Tuning a nanobody against a transposase zinc-ribbon protein

The target was a transposase zinc-ribbon domain-containing protein from Capnocytophaga, or possibly one domain of it: MKLFKGQSLLEFTERFKTDLDCEEYLASLKWEDGYCCRKCGHKKYQVRKDFSRTCNICGDTESPTAGTLFHRLKFGLRKAFFICFEMTTTTKGLSASQVARRYEISRQTAHYFMQKVREAMKSSESHKMNDSV

The starting binder was a 120-residue nanobody: QVQLQESGGGLVQPGGSLRLSCAASGSIKNIYSMGWYRQTPGNQRELVATIRPNGNANYADSLKGRFTISRENAENTVYLQMNSLKPEDTAIYYCKYKVLDGLALGLNYWGQGTQVTVSS

The two are predicted to dock like this:
Amino acid sequence: MKLFKGQSLLEFTERFKTDLDCEEYLASLKWEDGYCCRKCGHKKYQVRKDFSRTCNICGDTESPTAGTLFHRLKFGLRKAFFICFEMTTTTKGLSASQVARRYEISRQTAHYFMQKVREAMKSSESHKMNDSV
Amino acid sequence: QVQLQESGGGLVQPGGSLRLSCAASGSIKNIYSMGWYRQTPGNQRELVATIRPNGNANYADSLKGRFTISRENAENTVYLQMNSLKPEDTAIYYCKYKVLDGLALGLNYWGQGTQVTVSS
């Protein structure tokens, strides 16, 4: 399942209207097979307003973003989703300066996040490609 | 491309035991969980057991005590030990690896399934 491929800009915009929409989407992917507490293995939980899961036994809270490139973002998650959409759907390079202006984040922050996206793109290709050409 | 190979299925009498194994061909990074699911005709796949990389395991309530999931870290192999098998355990058993990748969140690798038949 590719997060952003095959969607038009209009479809993407309608699907992800808020940071919470993005959190809900990530949660649906992470826990599509049910919840298992990362600390104790218990399967019962409470869902928080931001779609984090809190274990009913040990109290550990795992966010939808934990373990993903979206972990500990210094800017809104929806902005991150749009940056990923642009980077994966355009054939031309996107500069950190363009991203910074477009999404109202610092150039340093944009540069850092865009590097993380590029590394994740390489990693995704590695997982899928194991044949010689 | 990573492929999962299941083995260990077959025919067994009630009360018997089987050990399923699932090996991945290729390198998998950032494994979130590995698990076993089963499916009977006309029904949805149901969770049997999952295991996190740190060894924490979770089981379907009805199977607690009879089934044990384990893994070999160096080989990317996951096992399901099934004891005290009942006719109700008859199903196709699938292994699944779930990987968290920044662009392919929730990427799932499924095996082709192995038949387990428990009959008197």
């Amino acid at each position: 399942m590719k997060l952003f491929k095959g969607q038009s800009l209009l479809e993407f915009t309608e699907r992800f209207k808020t940071d919470l929409d993005c959190e809900e989407y990530l949660a649906s992917l992470k826990w599509e097979d049910g919840y298992c507490c990362r600390k104790c293995g218990h399967k019962k939980y409470q869902v928080r307003k931001d779609f984090s899961r809190t274990c009913n036994i040990c109290g550990d809270t795992e966010s939808p973003t934990a373990g993903t490139l979206f972990h500990r973002l210094k800017f809104g998650l929806r902005k991150a989703f749009f940056i990923c959409f642009e980077m994966t759907t355009t054939t031309k390079g996107l500069s950190a300066s363009q991203v910074a202006r477009r999404y109202e984040i610092s150039r340093q922050t944009a540069h850092y996040f865009m590097q993380k996206v590029r590394e994740a793109m390489k990693s995704s290709e590695s997982h899928k490609m194991n044949d010689s050409v | 491309q990573v492929q999962l190979q299941e083995s260990g299925g077959g025919l067994v009498q009630p009360g018997g035991s089987l050990r399923l194994s699932c090996a991945a061909s290729g390198s998998i990074k950032n494994i979130y969980s590995m698990g076993w699911y089963r499916q009977t005709p006309g029904n949805q796949r149901e969770l049997v057991a999952t295991i996190r990389p740190n060894g924490n395991a979770n089981y379907a309530d009805s199977l607690k005590g009879r089934f044990t999931i384990s893994r070999e870290n160096a080989e990317n192999t996951v096992y399901l030990q099934m004891n005290s098998l009942k006719p109700e355990d008859t199903a196709i058993y699938y292994c699944k690896y779930k990987v968290l990748d920044g662009l392919a969140l929730g990427l799932n690798y499924w095996g082709q399934g192995t038949q387990v038949t428990v009959s008197s």

Every structure and binding outcome here was computed, not measured. Residues are numbered sequentially along each chain, rather than by an antibody scheme.

The site combined a polar stretch of the target, from Lys30 to Lys43, with a greasier surface including Leu26, Leu29, Ala120 and Met121. The nanobody's first binding loop, CDR1, set Tyr32 against target Lys30, Trp31 and Glu62, while CDR2 ran along the target loop from Cys36 to Lys43. CDR3 paired its lysines with target Glu32 and Asp33 and laid its leucines on the greasy surface.

Trial 1 changed binder tyrosine 32 to arginine and leucine 105 to isoleucine, and ranked far worse than the start. The tyrosine had rested on target Lys30 and hydrogen-bonded to Trp31 and Glu62, while the leucine had touched target Leu26, Leu29 and Thr68. The mutant could not be placed reliably on the target, and this trial alone could not say which mutation was responsible.

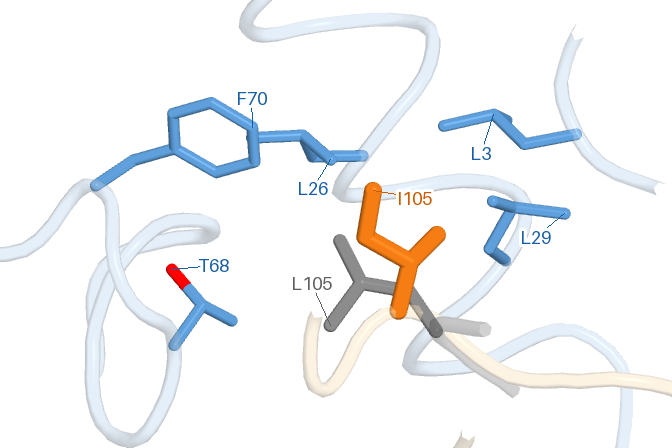
Leucine 105 to isoleucine, with the old side chain in gray, the new one in orange, and target residues including Leu26, Leu29 and Thr68 in blue. In every panel, a dashed line is a polar contact in that particular model; some don't hold up in repeat predictions, and the text doesn't count them.

Trial 2, asparagine 58 to glutamine in CDR2, ranked better and became the working design. Glutamine kept the contacts with target Cys36 and Lys43 and added a hydrogen bond to the backbone of Gly41, probably because its extra methylene let the amide reach farther. Elsewhere, binder Tyr32 settled against target Glu62, and binder Tyr59 lost its backbone hydrogen bond to target Lys43.

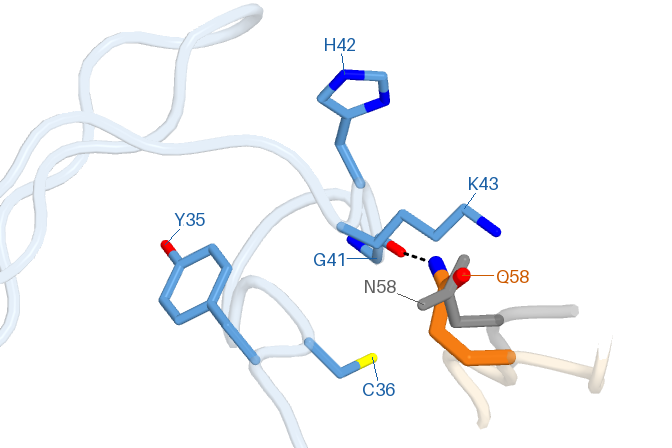
Asparagine 58 to glutamine, beside target Cys36, Gly41 and Lys43.

Trial 3 changed the neighboring tyrosine 59 to aspartate, which ranked about the same as the working design and was not kept. Either residue only grazed target Lys43, so the new negative charge apparently lay too far away for a salt bridge. Binder Leu47 gained a contact with target Asp33, while binder Asn56 lost a hydrogen bond to the backbone of target Lys39.

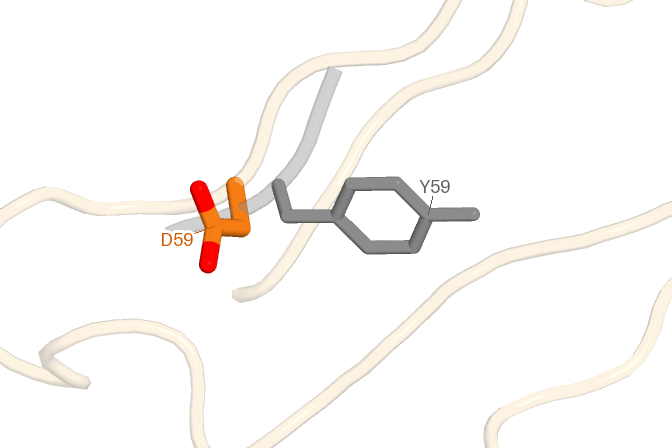
Tyrosine 59 to aspartate, with no target residue near enough to draw.

In trial 4, alanine 104 to glycine and asparagine 108 to serine, both in CDR3, together ranked worse. Serine lost the asparagine's hydrogen bond to target Glu32, and position 104 went from brushing target Met1 to brushing Gly67, Thr68 and Leu69. Binder Leu103 and Leu105 picked up target Leu69 and Leu3, respectively. Glycine may have made the loop too flexible, but neither mutation was tested alone.

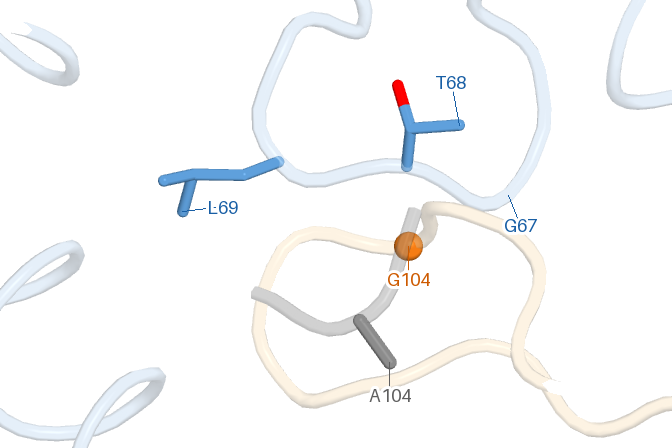
Alanine 104 to glycine near target Gly67, Thr68 and Leu69, with the old binder laid onto the new pose.

Trial 5, asparagine 54 to glutamate in CDR2, left the ranking essentially unchanged and was set aside. The asparagine had hydrogen-bonded to the backbone of target Arg38, whereas glutamate hardly reached that residue and formed no salt bridge. The original bond seemed to be worth little.

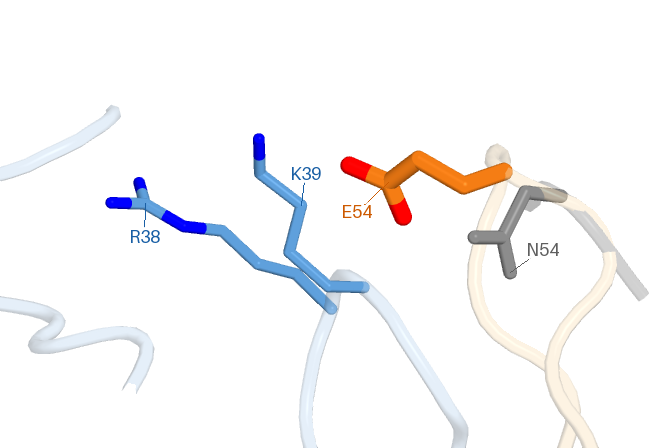
Asparagine 54 to glutamate, next to target Arg38 and Lys39.

Trial 6 combined tyrosine 59 to glycine in CDR2 with glycine 102 to asparagine in CDR3, and ranked about level with the working design, which stayed in place. Gly59 had no lasting contact, while Asn102 hydrogen-bonded to target Ser124 where glycine had only skimmed Leu69. Other changes may have offset that bond: binder Lys64 came near the like-charged target Lys43, and contacts with target Lys39 and Leu26 were lost.

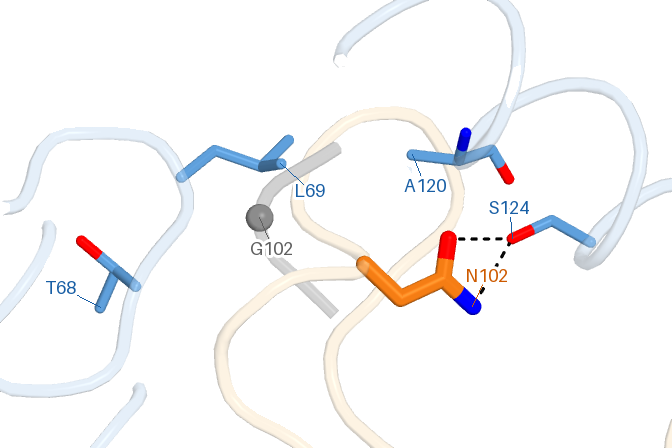
Glycine 102 to asparagine, among target Thr68, Leu69, Ala120 and Ser124.

Trial 7 made the CDR1 mutation tyrosine 32 to arginine on its own, and the design ranked far worse. The tyrosine had lain against target Lys30 and Glu62 and hydrogen-bonded to Trp31 and Glu62. With arginine, no dependable binding arrangement emerged. The spot probably needed a flat ring tipped with a hydroxyl, and this mutation could have been enough to explain trial 1.

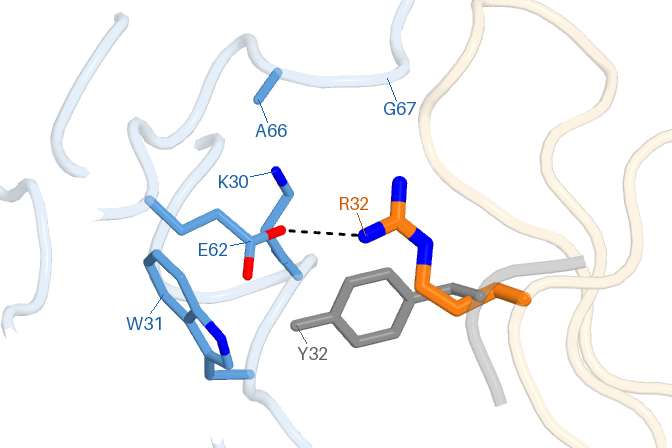
Tyrosine 32 to arginine, facing target Lys30, Trp31 and Glu62.

Trial 8 changed leucine 105 to glutamine and asparagine 108 to leucine in CDR3. It ranked far worse. In the working design, Leu105 touched target Leu26 and Phe70, and Asn108 hydrogen-bonded to target Glu32. The mutations reversed the polarity of both positions, but the predicted complex was too uncertain to show which change mattered, or why.

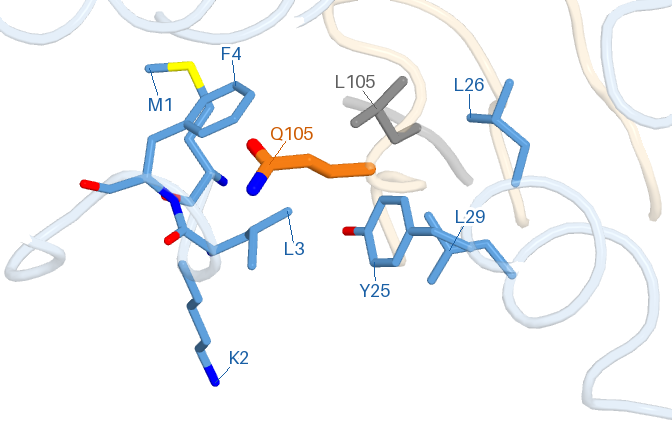
Leucine 105 to glutamine, with target residues including Leu3, Leu26 and Leu29.

Trial 9 paired glutamine 58 to tyrosine in CDR2 with tyrosine 109 to asparagine in CDR3, and ranked worse. Tyr58 still touched target Lys43 but gave up Cys36 and the hydrogen bond to Gly41, and binder Arg52 and Asn56 lost packing against target Cys36 and Cys40. Position 109 had little contact before or after. A bulky ring unsettling CDR2 was therefore the likelier cause, though it was not isolated.

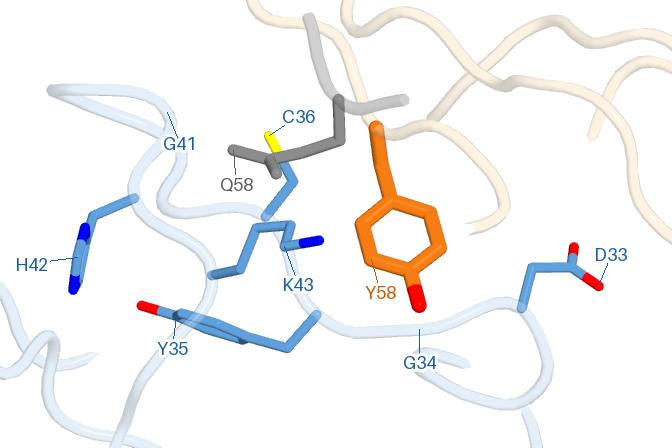
Glutamine 58 to tyrosine, alongside target Cys36, Gly41 and Lys43.

Trial 10, glycine 102 to leucine with leucine 105 to alanine in CDR3, made no real difference to the ranking and was not carried forward. Alanine let go of target Leu26 and Phe70, while the new Leu102 reached Phe70. Either one leucine compensated for the other, or the leucine at 105 had contributed little.

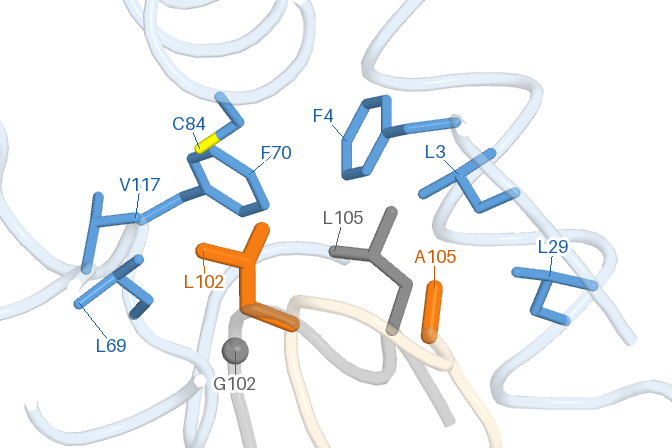
Leucine 105 to alanine and glycine 102 to leucine, near target Leu29, Leu69 and Phe70.

In trial 11, arginine 52 to lysine in CDR2 and aspartate 101 to alanine in CDR3 ranked far worse. Lysine preserved the arginine's packing and hydrogen bond at target Cys36, but lost its contact with Arg38 and its salt bridge to Glu62. Alanine dropped a hydrogen bond to target Ser123, and binder Gln58 lost its bond to target Gly41. Positive charge may not have been enough without arginine's broad guanidinium group, although the alanine could share the blame.

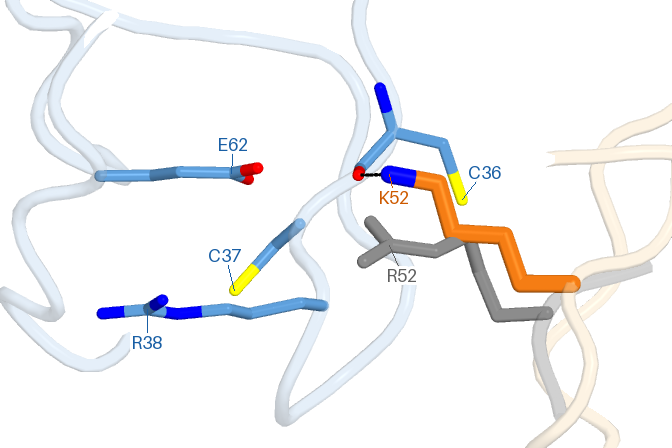
Arginine 52 to lysine, beside target Cys36, Arg38 and Glu62.

Trial 12 changed only arginine 52 to serine, and ranked far worse. The short serine made no stable contact where arginine had spanned target Cys36, Arg38 and Glu62. Binder Tyr32, Asn56 and Gln58 also lost hydrogen bonds to the target, suggesting that the arginine helped hold both CDR1 and CDR2 in position.

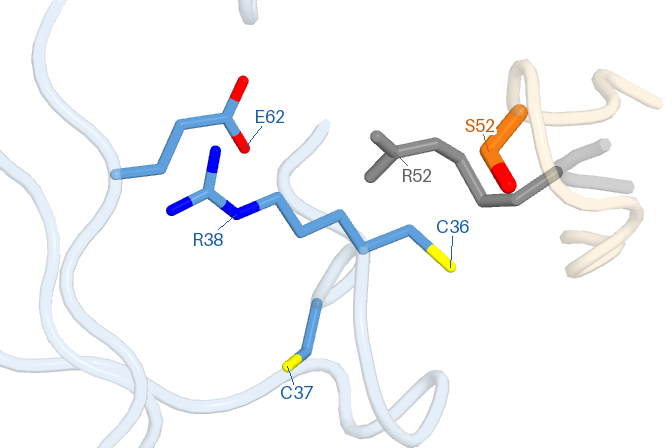
Arginine 52 to serine, with target Cys36, Cys37, Arg38 and Glu62.

Trial 13 returned glutamine 58 to asparagine and changed aspartate 101 to serine. The pair ranked worse. The shorter amide lost the hydrogen bond to target Gly41, undoing the contact changes of trial 2, and serine lost the aspartate's bond to target Ser123. This agreed with a preference for glutamine at 58, while leaving the serine's effect unknown.

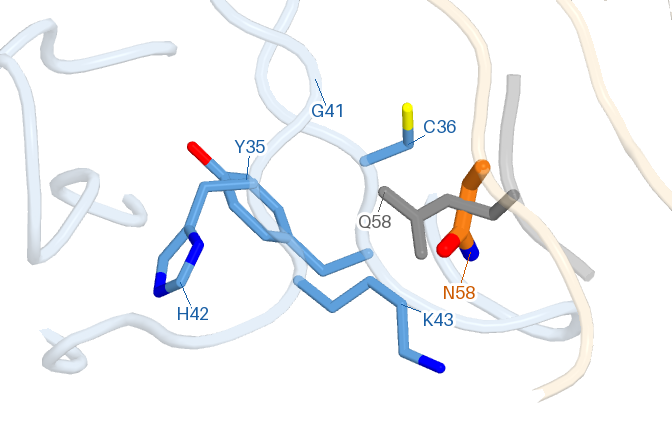
Glutamine 58 to asparagine, near target Cys36, Gly41 and Lys43.

With tyrosine 32 to serine in CDR1 and asparagine 54 to aspartate in CDR2, trial 14 ranked far worse. The old residues had hydrogen-bonded to target Trp31, Glu62 and Arg38, and the mutant had no trustworthy placement. Since position 54 had tolerated glutamate, suspicion fell on Ser32, which offered a hydroxyl without tyrosine's reach or packing surface.

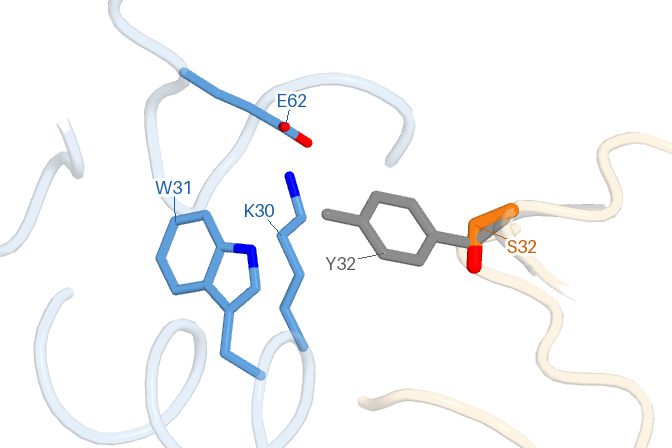
Tyrosine 32 to serine, laid onto the earlier design's pose beside target Lys30, Trp31 and Glu62.

Trial 15 changed leucine 105 to proline and asparagine 108 to serine in CDR3, ranked better, and became the working design. Proline kept target Leu26 and exchanged Phe70 for Lys30 and Thr68, while serine again gave up the bond to target Glu32. Binder Lys98 gained a salt bridge to target Asp33 and a hydrogen bond to the backbone of target Lys30, and binder Asn30 bonded to the backbone of target Gly67. The same serine had ranked worse alongside Gly104, so proline's stiffening of the loop was a plausible source of the gain.

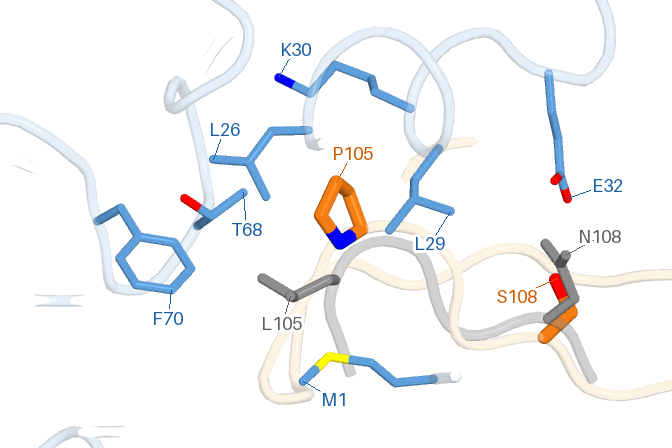
Leucine 105 to proline and asparagine 108 to serine, with target Leu26, Lys30, Glu32 and Thr68.

Trial 16, proline 105 to aspartate with leucine 107 to phenylalanine, ranked better than that new working design and was kept. The nanobody shifted on the target. Leu107 had touched target His127, but Phe107 lay against Leu3, Leu26 and Leu29, a hydrophobic patch suited to a large ring. Asp105 rested against target Lys2, a compatible charge, though without a salt bridge.

In the shifted pose, binder Gln58 hydrogen-bonded to the backbone of target Tyr35, and the backbone of binder Asp101 replaced binder Asn30 as the partner of target Gly67. Phenylalanine may have taken over the hydrophobic role and freed position 105 to be polar, but the mutations were only tested together.

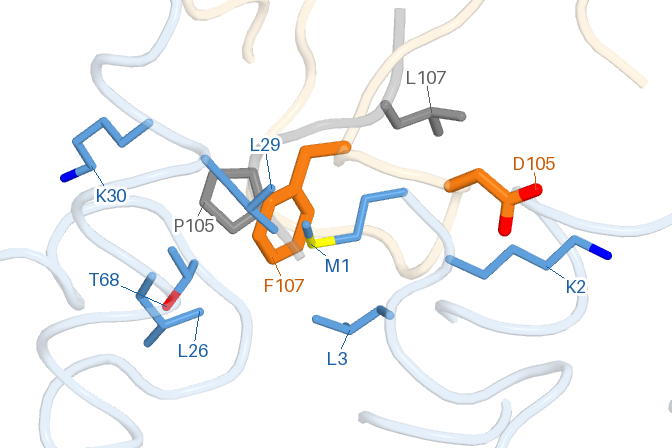
Leucine 107 to phenylalanine and proline 105 to aspartate, with target Lys2, Leu3, Leu26 and Leu29.

The design from trial 16 was the best overall and ranked far better than the start, with a confidently predicted interface. It carried asparagine 58 to glutamine, leucine 105 to aspartate, leucine 107 to phenylalanine and asparagine 108 to serine: QVQLQESGGGLVQPGGSLRLSCAASGSIKNIYSMGWYRQTPGNQRELVATIRPNGNAQYADSLKGRFTISRENAENTVYLQMNSLKPEDTAIYYCKYKVLDGLADGFSYWGQGTQVTVSS

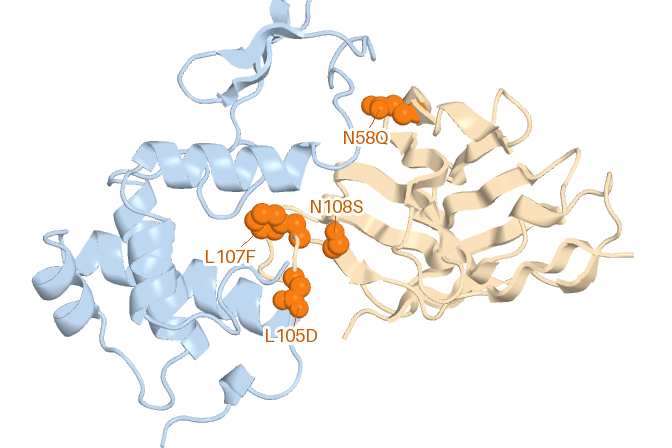
The whole final complex, with the target in pale blue, the binder in pale orange and the side chains that differ from the start as orange spheres.

On the polar side of this site, the predictions favored a binder with tyrosine at 32 to meet target Lys30, Trp31 and Glu62, arginine at 52 against target Cys36, and glutamine at 58 to reach the target's loop backbone. Binder Lys96 and Lys98 complemented target Glu32 and Asp33, though neither was varied. On the greasy side, they favored hydrophobic cover from CDR3, best supplied by Phe107 on target Leu3, Leu26 and Leu29 in combination with binder Asp105, while the unchanged binder Leu103 covered target Leu69, Ala120 and Met121.

The changes to avoid were replacing binder Tyr32 or Arg52, combining Gln105 with Leu108, and, less certainly, putting a bulky ring at 58 or glycine at 104. Binder positions 54, 59 and 102 tolerated the mutations tried, but placing an acid loosely near a target lysine or arginine brought no predicted gain in binding.